User: What surface does this 81-residue minibinder cover on its target, a VRR-NUC domain-containing protein from Sphingomonadales?

Target sequence: MNAAHTDLVRNILLTISPLGLCWSNDTPGLAYTREGKPFKSGLTGSSDILACIKGRFIGIECKTGKGSLSTPQRRFRDAVLRNEGIFIEARSVDDVVATLKMEGLA

Starting binder: QYSAEDKRRFRDEFQRAIGAGDDEEALRLADEYPGVDADFDVERLEAARRRFRREYRREGISGEERQAFARFYLVSERLLQ

Here is the predicted structure of the unmutated complex.
Amino acid sequence: MNAAHTDLVRNILLTISPLGLCWSNDTPGLAYTREGKPFKSGLTGSSDILACIKGRFIGIECKTGKGSLSTPQRRFRDAVLRNEGIFIEARSVDDVVATLKMEGLA
Amino acid sequence: QYSAEDKRRFRDEFQRAIGAGDDEEALRLADEYPGVDADFDVERLEAARRRFRREYRREGISGEERQAFARFYLVSERLLQ
């Protein structure tokens, strides 16, 4: 995670924290025991920021460079949307604010 | 910072795009002129905001389109303040 990405995550959290529960989701993926055995750490493809605001589940994927969602990230997005949640690809705090306002949450 | 000429041009072009139903141009202009303060025809802007709210919820809308319509909603809200 580069400095620009870290800054974006922090700024989004600072901006939306008055609206409800939000937190930085640690990098999900495979982890290993001391014996080298793999186990799953977190939910693969889940967003950088997770939130619950007025009963709505929100996943926020922060993007600071080129690129599209990975296959696991698309799968996570689709699952969130299928369950009436909100998914945001955010390149700025304004991307998050815009969606929250459209959803009636800000 | 925007000059008076920039504000008039944005206002005229943005209102023209909204009146013509040219959603792609309206979104492009909103991205080009973030935070510009200009006088607008409030009724036309509110009509456009209602249209974009409906489009945001349209079946089959792409994630990119949803975010573009949400961005327009934010920009238009700021223009109305």

Advisor: It mainly covers a target helix, where nonpolar V97, A98 and M102 lie among charged D94, D95, K101 and E103, and it reaches a strand at E89. The binder's third and fourth helices supply the contacts. All structures and binding outcomes here come from computation, not measurement.

User: Binder Q67, in helix 4, hydrogen-bonds to the backbone of target E89. In the model, does Q67A tighten or loosen the complex?

Advisor: It loosens the modelled complex, and the mutant has no reliable placement on the target. Alanine's side chain cannot hydrogen-bond, so the link to the strand is probably lost.

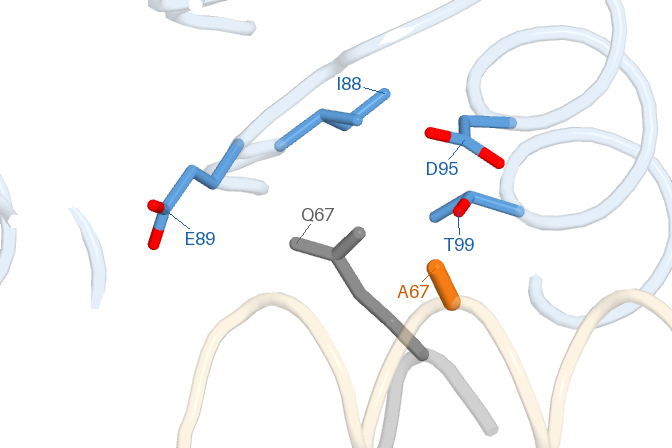
Q67A, with the old side chain gray, the new one orange, and target I88, E89, D95 and T99 blue. Throughout, dashed lines are the polar contacts of just the one model drawn; only those that persist from model to model count as bonds in the text.

User: Binder R66, in helix 4, forms a salt bridge with target E103. Suppose R66A were introduced. What would happen to binding?

Advisor: It is predicted to weaken. The binding geometry is uncertain, but losing a positive partner for E103 is a plausible cause.

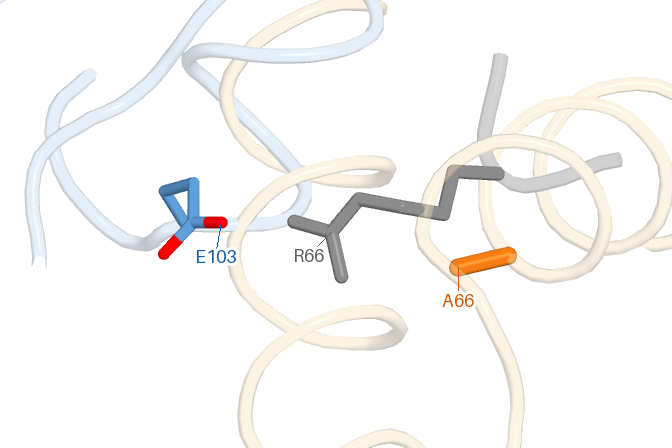
R66A laid onto the earlier design's pose, beside target E103.

User: Binder L74, in helix 4, rests against target D94, V97, A98 and K101. Does the L74R mutant bind more tightly than the start?

Advisor: No, less tightly, according to the prediction, which settles on no clear arrangement. Arginine probably suits this spot poorly because it brings a charge onto nonpolar V97 and A98, near the positive K101.

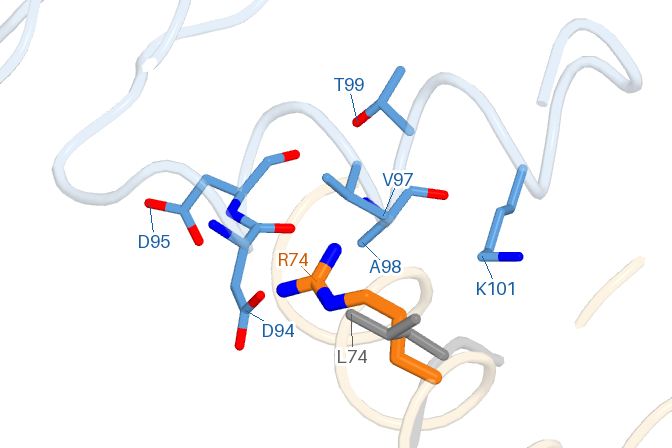
L74R overlaid on the earlier pose, with target D94, V97, A98 and K101.

User: Binder Y56, in helix 3, lies against target M102 and E103 and hydrogen-bonds to the latter. True or false: with Y56N, the binder no longer binds as well.

Advisor: True, it is predicted to bind less well, with no dependable pose. Asparagine is polar, but likely lacks the reach and surface to do tyrosine's job.

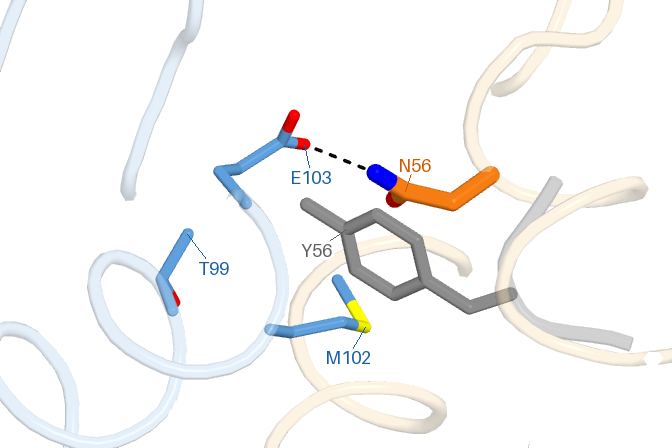
Y56N near target T99, M102 and E103.

User: Binder A70, in helix 4, touches target A98. For binding, is A70Y an upgrade or a downgrade?

Advisor: A predicted downgrade, so the start remains the best design so far. The mutant cannot be placed with confidence. A large ring may simply not fit where the helices approach so closely.

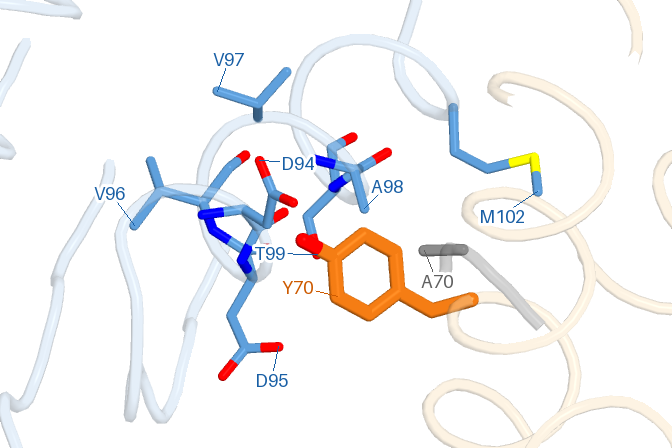
A70Y superimposed on the earlier pose, with target A98 and its neighbours.

User: Binder G63, in helix 4, has no consistent contact with the target. Does G63H tighten or loosen the complex?

Advisor: It tightens the modelled complex greatly and is carried forward. The histidine lies against target R77 and F87, and binder Q67 gains contact with target I88. In this design, the ring may help seat helix 4 along the strand. Replacing flexible glycine may also steady that helix.

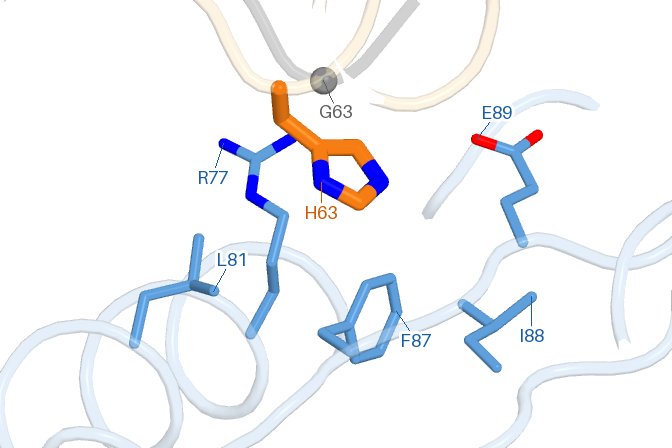
G63H with target R77, L81, F87 and I88.

User: Binder H63 now touches target R77 and F87, while Y73, also in helix 4, touches target M102. What would H63G and Y73F together do?

Advisor: They would be expected to weaken binding. G63 loses the histidine's contacts, while F73 still meets M102. Binder R53 loses contact with M102, binder R57 loses a hydrogen bond to its backbone, and binder Q67 leaves target I88. Undoing the previous gain could explain the decline, so the effect of Y73F is unclear.

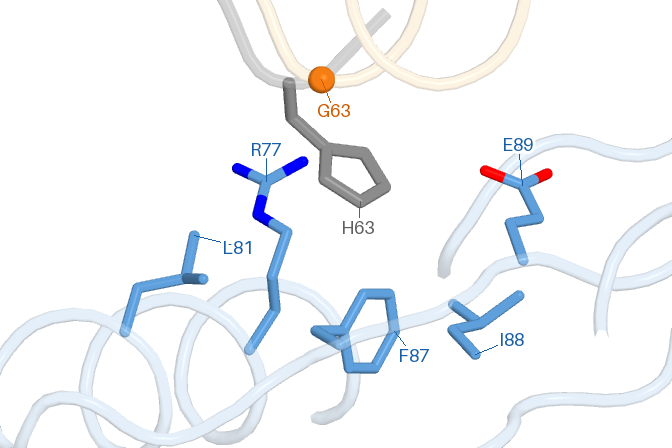
H63G near target R77, L81, F87 and I88.

User: Binder F52, in helix 3, only grazes target M102, and F72, in helix 4, makes no lasting target contact. Does a mutant with F52H and F72L bind more tightly than the best design so far?

Advisor: Yes, far more tightly in the prediction, and both replacements stay. Neither position gains a contact. Binder R71 now nestles against target D95, while binder R57 loses its hydrogen bond to the backbone of target M102 and binder A70 loses contact with that residue. These shifts do not clearly explain the gain, and neither replacement can be credited alone.

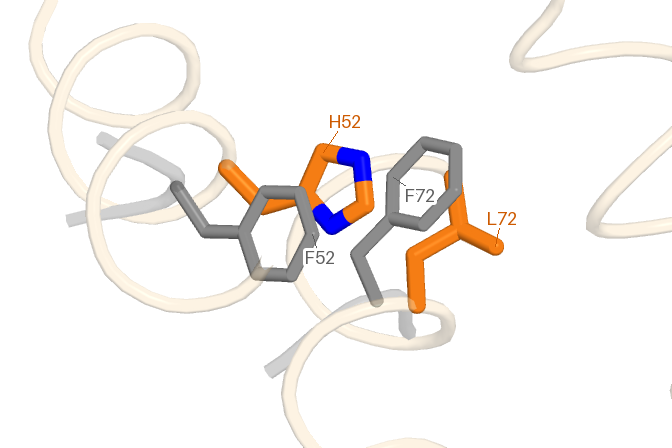
F52H and F72L, with no target residue close enough to draw.

User: Binder R71, in helix 4, lies across target D94, D95 and A98 and forms a salt bridge with D95. True or false: R71L binds less well than the best design so far.

Advisor: True, predicted binding is far weaker, and no trustworthy pose emerges. Leucine is shorter and uncharged, so it probably cannot satisfy this acidic patch.

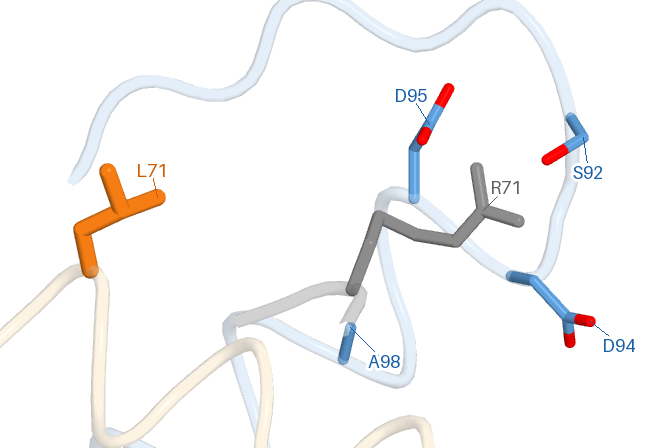
R71L laid onto the earlier pose, with target S92, D94, D95 and A98.

User: Binder Q67 now touches target I88 and E89 and keeps its backbone hydrogen bond. Is Q67A an upgrade or a downgrade in this setting?

Advisor: A downgrade in the model. Alanine makes no steady contact with the target, which supports the idea that glutamine ties the binder to the strand.

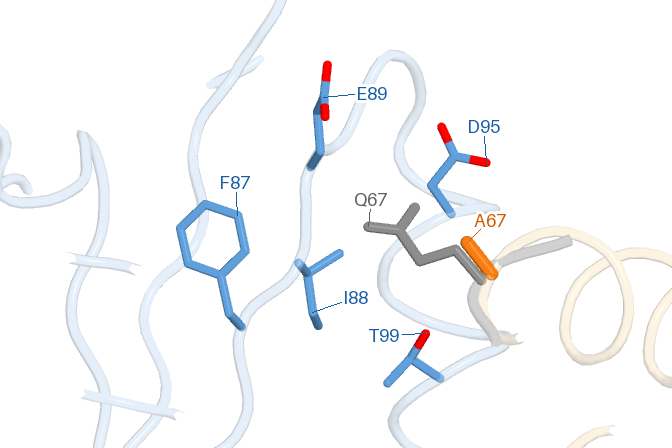
Q67A beside target F87, I88 and E89.

User: Binder A68, in helix 4, has no regular partner on the target. Does A68L tighten or loosen the complex?

Advisor: It tightens the computed complex and joins the best design so far. Leucine has no regular target partner either, so contacts do not explain the gain. An effect within the binder is possible.

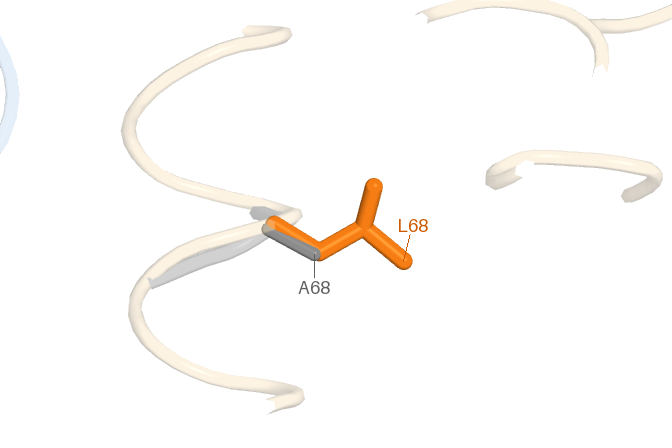
A68L, with no target residue near enough to show.

User: Binder H63 still rests on target R77 and F87. Suppose H63G were introduced alone now. What would happen?

Advisor: Predicted binding would hardly change, although glycine gives up those contacts. The replacements at 52, 68 and 72 may have made the binder less dependent on this position. The best design so far keeps H63.

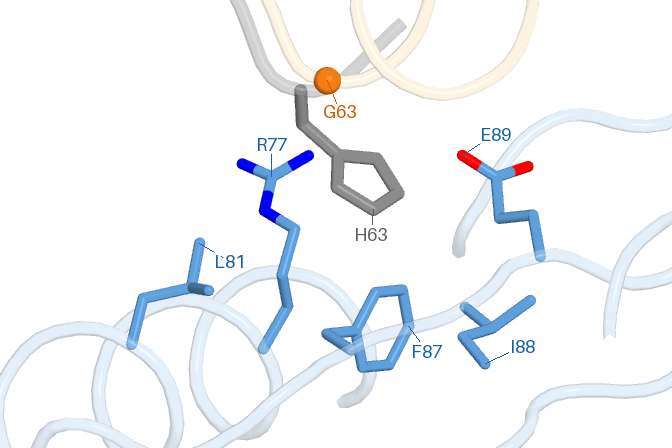
H63G with target R77, L81 and F87.

User: Binder Y56 still touches target M102 and hydrogen-bonds to E103. Does the Y56T mutant bind more tightly than the best design so far?

Advisor: No, far less tightly in the model. Threonine keeps contact with M102, which binder A70 now also touches, but it loses E103. It is probably too short to span both target residues.

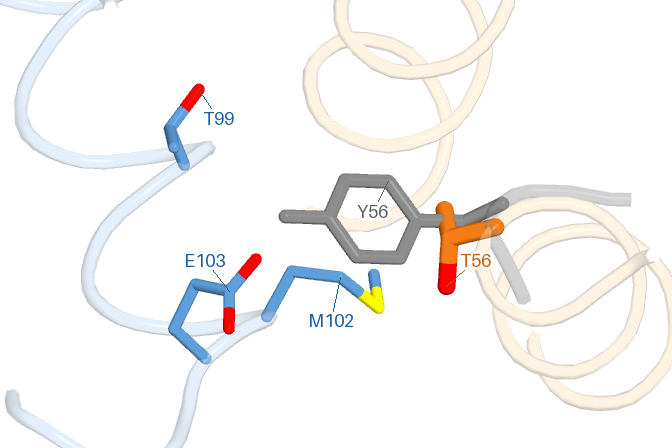
Y56T beside target T99, M102 and E103.

User: Binder A47, in helix 3, makes no persistent target contact. True or false: A47R binds less well than the best design so far.

Advisor: False; it is predicted to bind about as well, and is not kept. Arginine finds no steady partner on the target either, consistent with a position outside the interface.

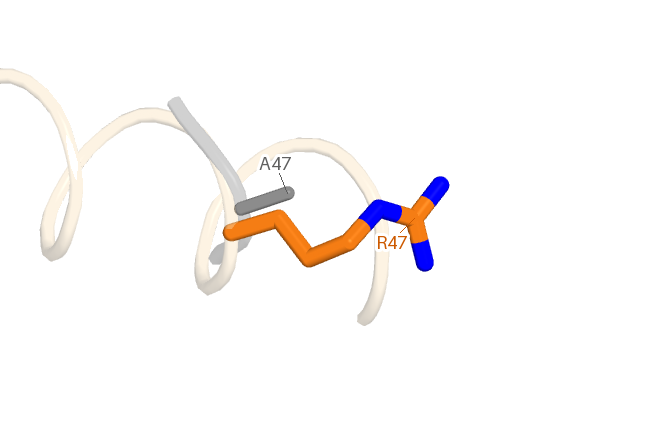
A47R, with no target residue within drawing distance.

User: Returning to binder Q67, which meets target I88 and E89, is Q67E an upgrade or a downgrade?

Advisor: A large predicted downgrade. Glutamate still touches E89 and hydrogen-bonds to its backbone, but the I88 contact disappears and the binder shifts. Its negative charge sits close to that of E89, so repulsion likely outweighs the similarity in shape.

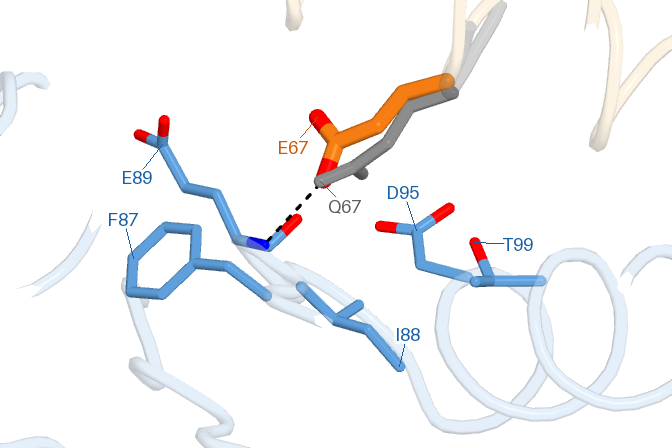
Q67E near target F87, I88 and E89.

User: Y56H puts a different ring where the binder's tyrosine meets target M102 and E103. Does it tighten or loosen the complex?

Advisor: It loosens the modelled complex greatly. Histidine touches M102 but loses both the contact and the hydrogen bond with E103. Together with asparagine and threonine, this suggests that tyrosine's long reach to its hydroxyl matters.

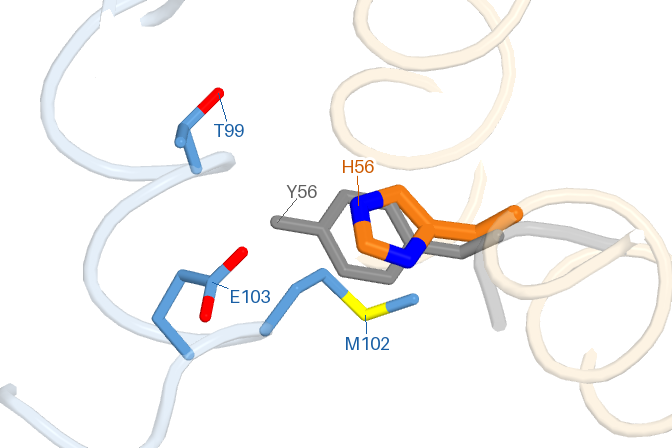
Y56H with target T99, M102 and E103.

User: Suppose Q67F replaced the binder glutamine that lies along target I88 and E89. What would happen to binding?

Advisor: It would be expected to weaken sharply. Phenylalanine touches target D95 instead of the strand. Binder H63 loses target R77, while binder E77 gains contact with target K101. Added bulk apparently cannot make up for the missing hydrogen bond.

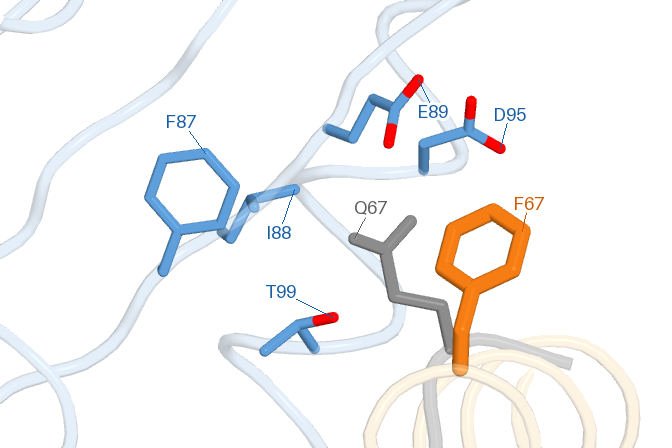
Q67F among target F87, I88, E89 and D95.

User: Which design ranks best overall?

Advisor: The one carrying F52H, G63H, A68L and F72L. It is predicted to bind far better than the start, with a confidently modelled interface.

Its sequence is: QYSAEDKRRFRDEFQRAIGAGDDEEALRLADEYPGVDADFDVERLEAARRRHRREYRREGISHEERQLFARLYLVSERLLQ

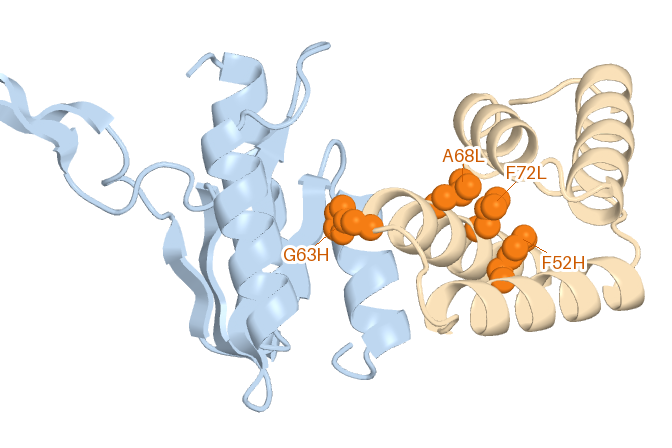
The whole final complex, with the target pale blue, the binder pale orange, and the side chains that differ from the start as orange spheres.

User: What does this target want from a binder?

Advisor: The predictions favor a snug nonpolar centre. Small binder A70 faces target A98, L74 covers target V97 and A98, and binder Y56 spans target M102 and E103 with its ring and hydroxyl. At the edges, they favor neutral, polar Q67 for the backbone of target E89, and positive R71 for target D95. Binder R66 and H63 each help in at least one setting, though H63 is dispensable in the best design.

Binder R53 and Y73 also cover target M102, and binder E64, E77 and R78 form salt bridges with target R77, K101 and D94, respectively, but no mutant isolates their contributions. The predictions also favor L68 and the H52 and L72 pair, despite little or no direct contact.

They disfavor bulk at binder position 70, positive charge at 74, shorter side chains at 56, removing the charge at 66 or 71, and a tiny, acidic or aromatic residue at 67.